The target is ribonuclease HI from an unclassified Mycobacterium.

Target sequence: MTDVVVIHTDGGCRPNPGPGGWGAVLRMRQHVREMCGGEAGSTSNNRMELTAPIMALEALTRPVSVHLYTDSTYVRNGITQWVAGWERNGWLTAAKQPVKNVDLWQRLQIACARHQVEWFWVKG

Starting nanobody sequence: EVQLVESGGGVVQPGGSLRLSCVASRISVSSSNLAWYRQTPGNQRDWLATIASDGTLYYADSVKGRFTVSRDNAKNTVYLQMNSLRPEDTALYYCRDKLLQYWGQGTLVTVSS

Predicted starting complex, target first:
Amino acid sequence: MTDVVVIHTDGGCRPNPGPGGWGAVLRMRQHVREMCGGEAGSTSNNRMELTAPIMALEALTRPVSVHLYTDSTYVRNGITQWVAGWERNGWLTAAKQPVKNVDLWQRLQIACARHQVEWFWVKG
Amino acid sequence: EVQLVESGGGVVQPGGSLRLSCVASRISVSSSNLAWYRQTPGNQRDWLATIASDGTLYYADSVKGRFTVSRDNAKNTVYLQMNSLRPEDTALYYCRDKLLQYWGQGTLVTVSS
């Protein structure tokens, strides 16, 4: 039986843009780990929604199976609709500019490389 | 629209070798993290190996030393070289983009004495 790490994430800014925060709860069997962080400078809901899964995945020290839950429509749209095109064209817009939040999208891509991640989209 | 097409499966004797291919369409293997998995009936898919966009290689302990993942950017193809095959390697083999949520049909490998 392969253990699965269950991760729930959240992120946002108030106001948007503005200071932001993110959180994650990681569970495997009876072990629970909570993580959170903040951005004092100007950031956005989308950036915090990306940061939460990145930080949670980077905290895992060995390759594992992950069930990752997020209520972010932005992350869902990226994973299900946009990343394929970005991987096709080298992470550029039609105007040949880096895609918005490319720094975090590429960091997420790298964080996922080591693990077996399944995404679950939930209502916020 | 994105396709990952696995091929190269077949029937081989124990101790034999096969090379599987995964041809990608509508994504670039050089900008993607691609991985090989296998599945036997009634079981979950097991991860085997990953080639990351930066060229970093990862292997499951169960196949380390026997399987090698590589890619050819010009052909937009990822390979799995399987050596020293055993009957327990019999499975349906898939390649997958580690970020996209989608699976192909796979290619069947049968190792039988």

Every verdict on binding is a prediction from a modeled interface, with structures and outcomes alike computed rather than measured.

## Round 1: L100I

L100I, in CDR3, is predicted to be tolerated, leaving affinity about unchanged. Isoleucine covers the target's Val83 and Ala84 as leucine does, suggesting that either aliphatic shape suits this small hydrophobic patch. The starting design remains the template, the design on which new mutations are made.

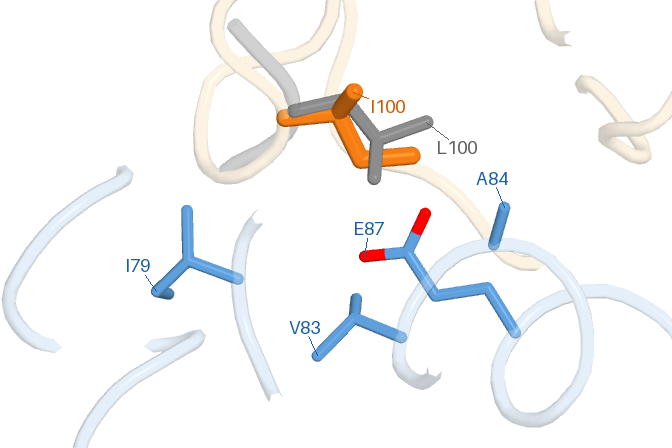
L100I near target Val83 and Ala84, with the old side chain gray, the new one orange and target residues blue. In every panel, a dashed line is a polar contact in that particular model; the text counts only contacts that most of the models share.

## Round 2: Y58M+Q101I

Predicted affinity decreases sharply with Y58M+Q101I. In the template, CDR2's Tyr58 lies against target Ala113 and Arg114, while CDR3's Gln101 touches target Trp119 and hydrogen-bonds to its backbone. Methionine lacks the ring and isoleucine cannot make that bond, but the variant has no reliable placement, and neither mutation can be singled out. Both are dropped.

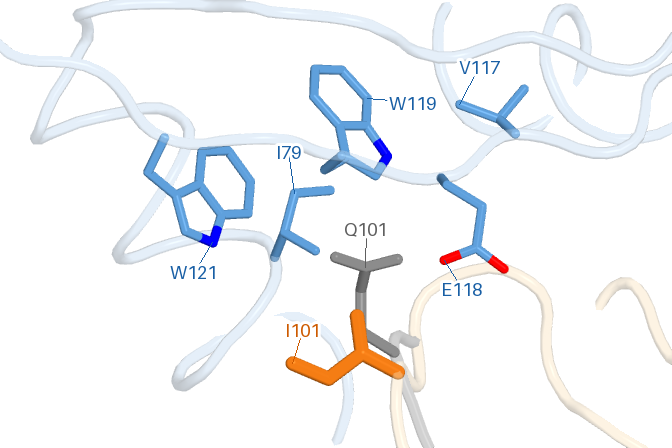
Q101I, laid onto the template's pose, near target Glu118 and Trp119.

## Round 3: S28A+S31H

S28A+S31H, both in CDR1, is computed to be favorable. Binder position 28 bonds to target Glu87 backbone to backbone, which alanine preserves. The binder's His31 keeps serine's contacts with target Glu87 and Gln109 and also reaches Gly90. Broader coverage by the ring may explain the gain, though neither mutation is tested alone. The pair enters the template.

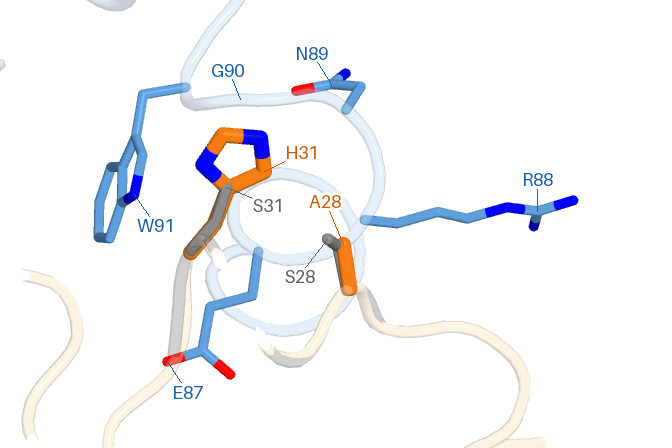
S28A+S31H beside target Glu87, Arg88 and Gly90.

## Round 4: S32R+N33A+L100G

S32R+N33A+L100G is predicted to be severely damaging and is not kept. In the template's CDR1, Ser32 hydrogen-bonds to target Glu87 and Asn33 to the backbone of target Gln109. Both side chains change, and glycine removes the binder's Leu100 side chain from its hydrophobic patch. The modeled complex is too uncertain to show which change matters.

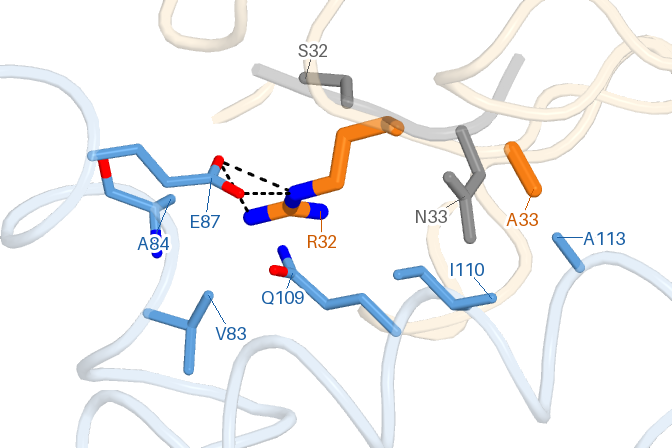
S32R+N33A near target Glu87, Gln109 and Ala113.

## Round 5: H31R

The predicted effect of H31R is negative. Arginine keeps histidine's contacts and adds hydrogen bonds to the backbone of target Glu87 and Arg88. Elsewhere, binder Ser53 loses its bond to target Gln109, while CDR3 gains contacts. These shifts do not clearly explain the result, but they show that added hydrogen bonds need not improve a design. The template keeps His31.

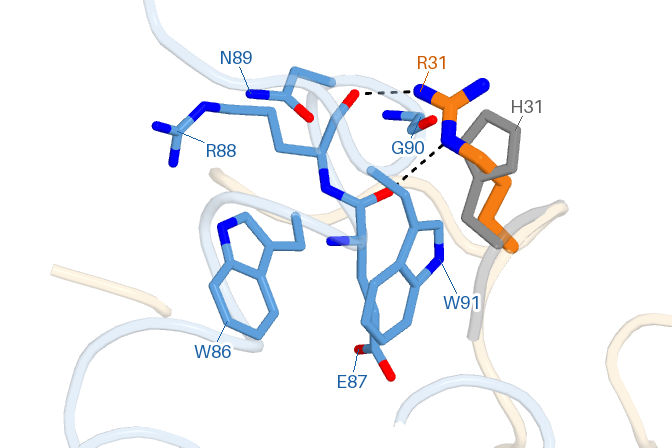
H31R beside target Glu87, Arg88 and Gly90.

## Round 6: K98D+L99V

K98D+L99V, in CDR3, is computed to be strongly unfavorable. The template's Lys98 hydrogen-bonds to the backbone of target Ala113 and His115 at the end of a helix, and its Leu99 rests on target Ile79, Val83 and Gln109. Aspartate would be a poor partner for backbone carbonyls, and valine has less reach. Either could be responsible, but no dependable complex emerges, and the template stands.

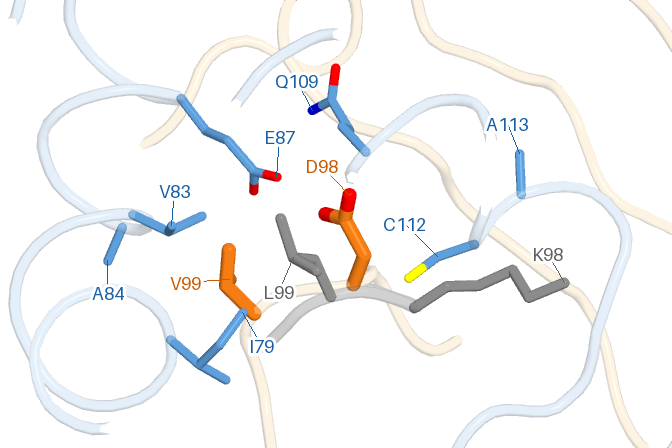
K98D+L99V, laid onto the template's pose, near target Ile79, Val83, Ala113 and His115.

## Round 7: A28I+L100H

With A28I+L100H, predicted affinity decreases greatly. Binder Ile28 retains the backbone bond to target Glu87 and adds contact with Arg88. Binder His100 still touches target Ala84 but gives up Val83. A polar ring on a hydrophobic patch is a plausible cause, although the mutations are not separated. Neither is carried forward.

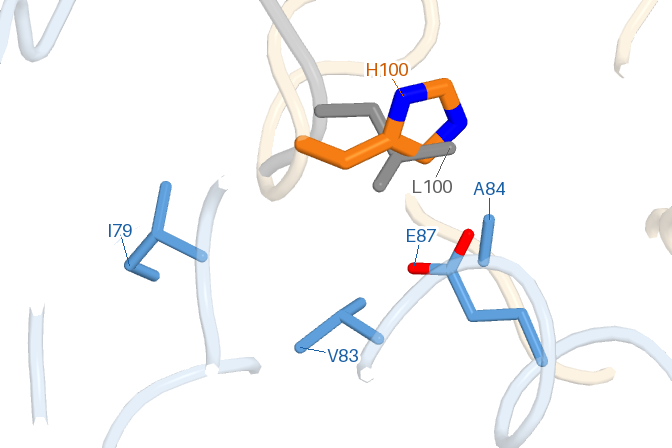
L100H near target Val83 and Ala84.

## Round 8: S32H+L99Q+L100M

S32H+L99Q+L100M has a strongly negative predicted effect and is discarded. It puts a ring where the binder's small Ser32 bonds to target Glu87, and replaces the leucines around target Val83 with a polar amide and a flexible thioether. Crowding or poorer hydrophobic contact could be at fault, but the variant cannot be placed with confidence.

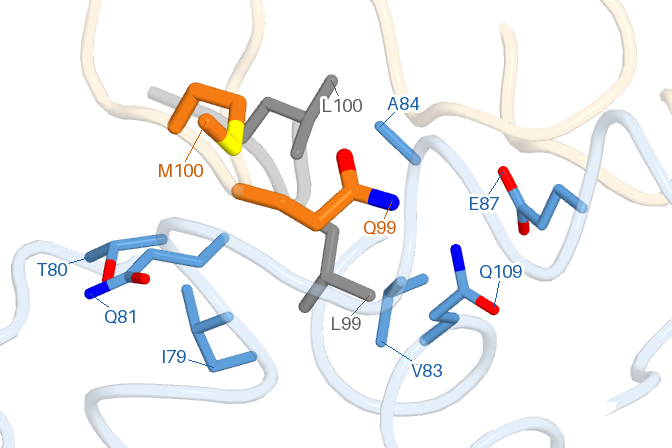
L99Q+L100M near target Ile79, Val83 and Ala84.

## Round 9: K98H

K98H is predicted to be damaging. Lysine bonds to the backbone of target Ala113 and His115, whereas histidine bonds to that of Cys112 and Ala113 and leans against both. The shorter, stiffer side chain gives up the link to target His115, which suggests that this particular bond matters. Lys98 stays in the template.

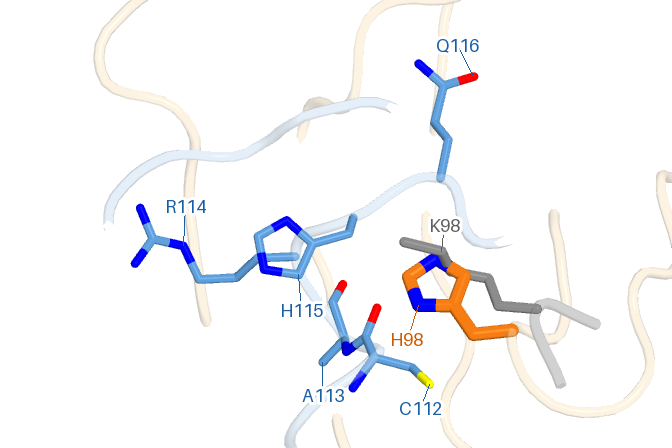
K98H beside target Cys112, Ala113 and His115.

## Round 10: D97F

D97F, in CDR3, is computed to be highly unfavorable. The binder's Asp97 sits close to target Glu87, so removing its negative charge might seem helpful, yet the phenylalanine variant has no trustworthy bound arrangement. The contacts do not explain this. Aspartate may support the loop's shape, and it is retained.

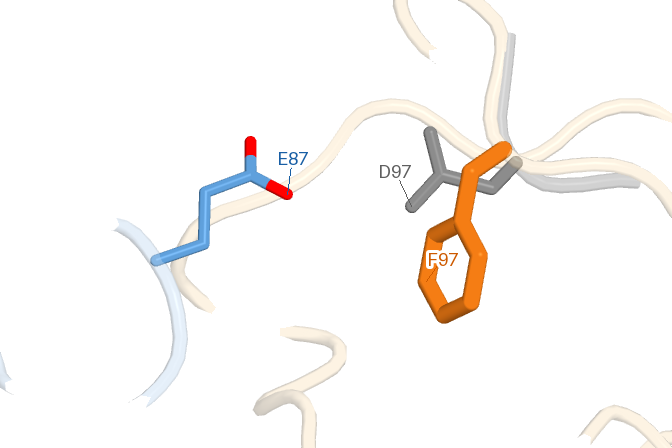
D97F near target Glu87.

## Round 11: Y58T+L100S

Predicted affinity decreases steeply for Y58T+L100S, so the template is unchanged. Small hydroxyl-bearing side chains replace the tyrosine that covers target Ala113 and Arg114 and the leucine that covers target Val83 and Ala84. Lost packing at either site is a reasonable guess, though the binder's position is unresolved.

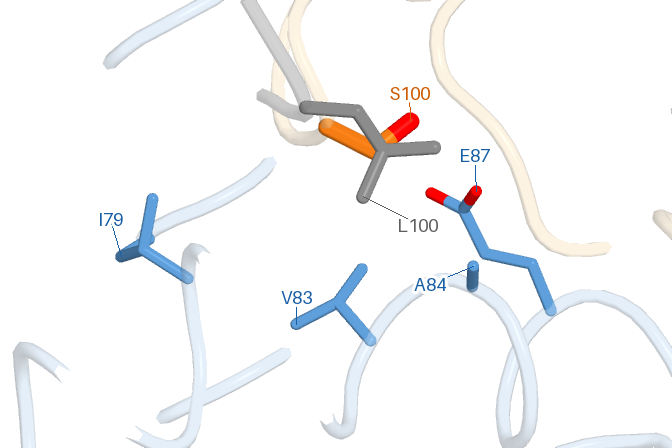
L100S near target Val83 and Ala84.

## Round 12: A52Y+D54M+Y58R

A52Y+D54M+Y58R, all in CDR2, is predicted to be very damaging. In the template, Ala52 only grazes target Ala113, Asp54 meets target Ile110, and Tyr58 lies along target Arg114. Tyrosine may be too large for position 52, and arginine at 58 could be repelled by the target's positive charge. No convincing complex is available to check either idea, and the set is dropped.

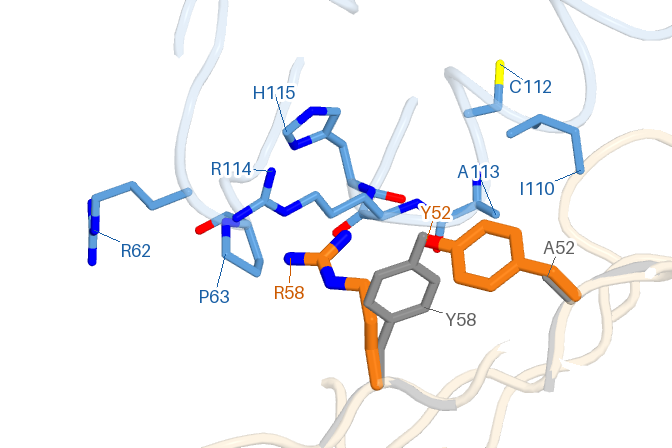
A52Y+Y58R, laid onto the template's pose, near target Ile110, Ala113 and Arg114.

## Round 13: S32I

The predicted effect of S32I is strongly negative. Isoleucine removes the hydroxyl that bonds to target Glu87, and the binder no longer settles into a credible pose. This single mutation suggests that position 32 needs a small polar side chain, consistent with the results for arginine and histidine in rounds 4 and 8. Serine stays.

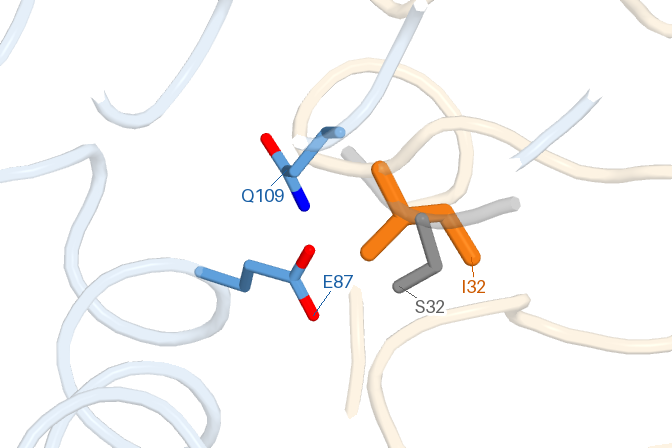
S32I near target Glu87 and Gln109.

## Round 14: L100Q

L100Q is computed to be unfavorable and is not adopted. Glutamine keeps contact with target Val83 but loses Ala84, and the binder's neighboring Gln101 stops resting against target Trp119. Together with the tolerated isoleucine, this points to a preference for an aliphatic side chain spanning the whole patch.

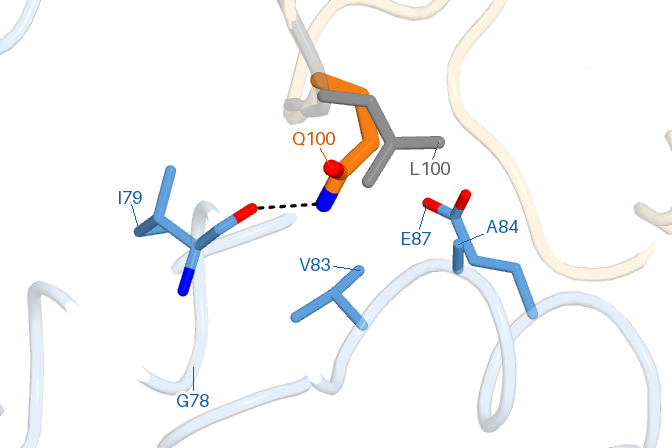
L100Q near target Val83 and Ala84.

## Round 15: N33A

Predicted affinity increases greatly with N33A. Alanine still touches target Gln109, but loses asparagine's bond to that residue's backbone and its contact with target Ala113. Meanwhile, the backbone of binder His31 gains a bond to target Trp91, and binder Ser32 gains packing against target Glu87. The smaller residue may let CDR1 sit more comfortably.

N33A joins the template. Its presence in round 4 shows how a combination can hide a useful mutation.

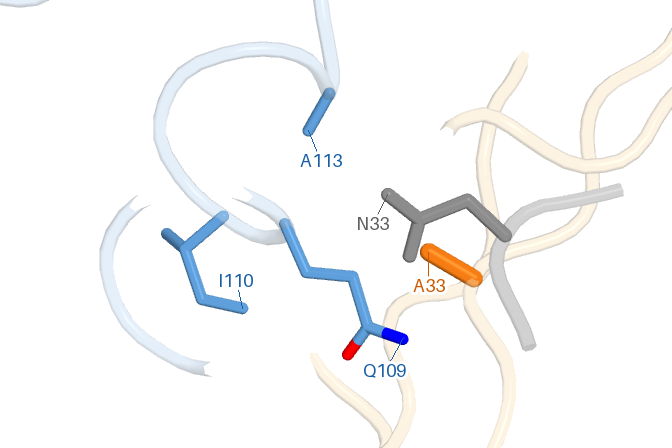
N33A beside target Gln109, Ile110 and Ala113.

## Round 16: D97Y

D97Y is predicted to be highly damaging. Tyrosine replaces the like-charge pairing with a hydrogen bond to target Glu87 and lies against both it and Ala84. However, binder Ile27 and Ala28 lose their hold on target Glu87, and binder His31 leaves target Gly90. A bulky ring here may dislodge CDR1, which would also fit D97F. The template keeps Asp97.

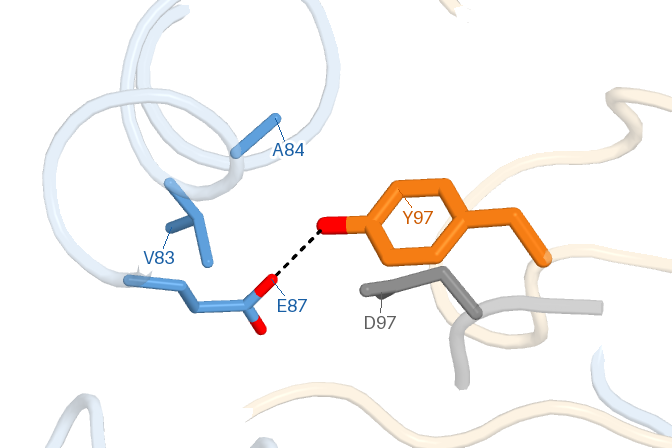
D97Y near target Ala84 and Glu87.

## Round 17: Y58E

Y58E has a negative predicted effect. Glutamate forms a salt bridge with target Arg114 but loses tyrosine's contact with Ala113, and the binder's framework Trp47 parts from target Arg114. The charge pair apparently does not repay the loss of a broad aromatic surface, so tyrosine remains.

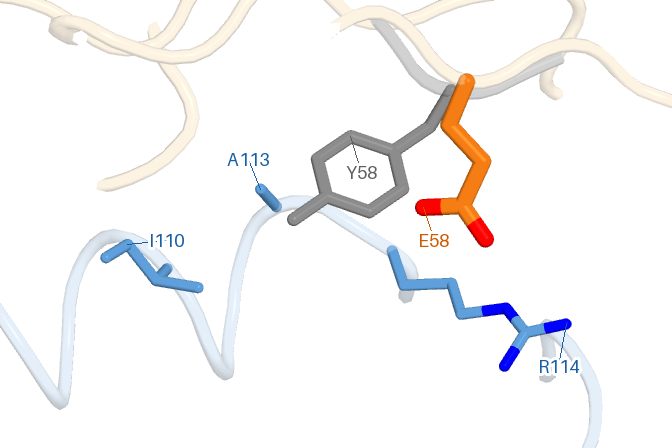
Y58E beside target Ala113 and Arg114.

## Round 18: D54N+K98N+L99F

D54N+K98N+L99F is predicted to be advantageous. Binder Asn54 touches target Ile110, whereas the current template's aspartate has no stable contact. Binder Asn98 gives up lysine's contacts with target Cys112 and Ala113 but preserves the bond to the His115 backbone that K98H loses. Binder Phe99 keeps target Ile79, Val83, Leu108 and Gln109, and exchanges Trp91 for Trp105 and Cys112.

Better filling of this largely hydrophobic pocket may contribute, but no mutation is isolated. All three are carried forward.

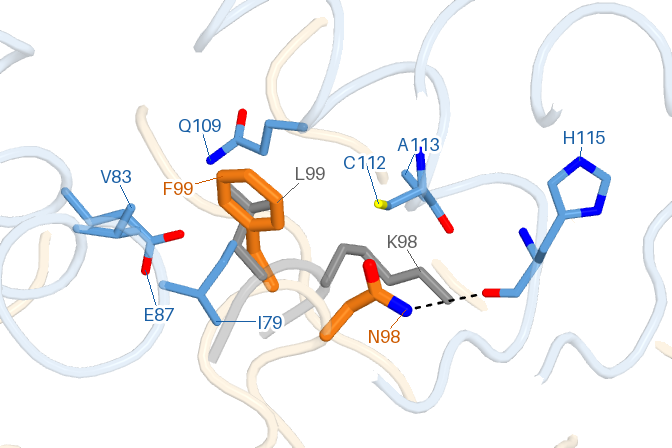
K98N+L99F among target Ile79, Val83, Cys112 and His115.

## The resulting design

The best design carries S28A+S31H+N33A+D54N+K98N+L99F. Its predicted affinity is far higher than that of the starting nanobody, and its interface is modeled with confidence.

Final sequence: EVQLVESGGGVVQPGGSLRLSCVASRIAVSHSALAWYRQTPGNQRDWLATIASNGTLYYADSVKGRFTVSRDNAKNTVYLQMNSLRPEDTALYYCRDNFLQYWGQGTLVTVSS

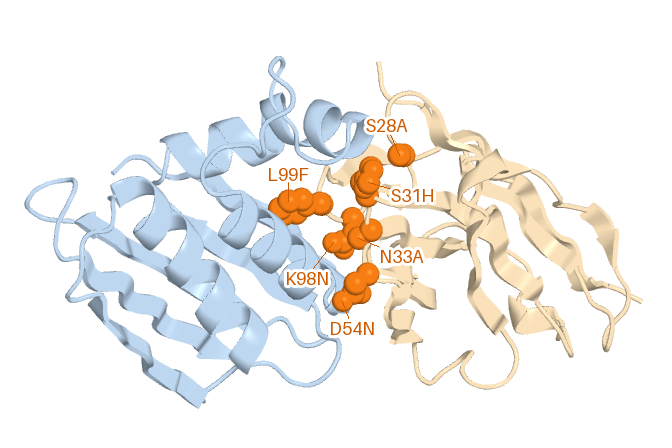
The final complex, with the target pale blue, the binder pale orange and side chains that differ from the start shown as orange spheres.

## What the target wants

In CDR3, the predictions favor hydrophobic side chains against the target's helices: leucine or phenylalanine at binder position 99, beside target Ile79 and Val83, and leucine or isoleucine at 100, across target Val83 and Ala84. On either side they favor hydrogen bonds to the target's backbone, from lysine or asparagine at binder position 98 to target His115, and probably from binder Gln101 to target Trp119.

In CDR1, the favored arrangement surrounds target Glu87 with a backbone bond from binder position 28, histidine rather than arginine at 31 and serine at 32. A small alanine at 33 gives the clearest single predicted gain. In CDR2, tyrosine at 58 is favored over target Ala113 and Arg114.

The predictions argue against polar residues at binder position 100, bulk at 32, and aromatic rings in place of Asp97, despite its like-charged neighbor. They also discourage adding a hydrogen bond or salt bridge at the expense of existing packing.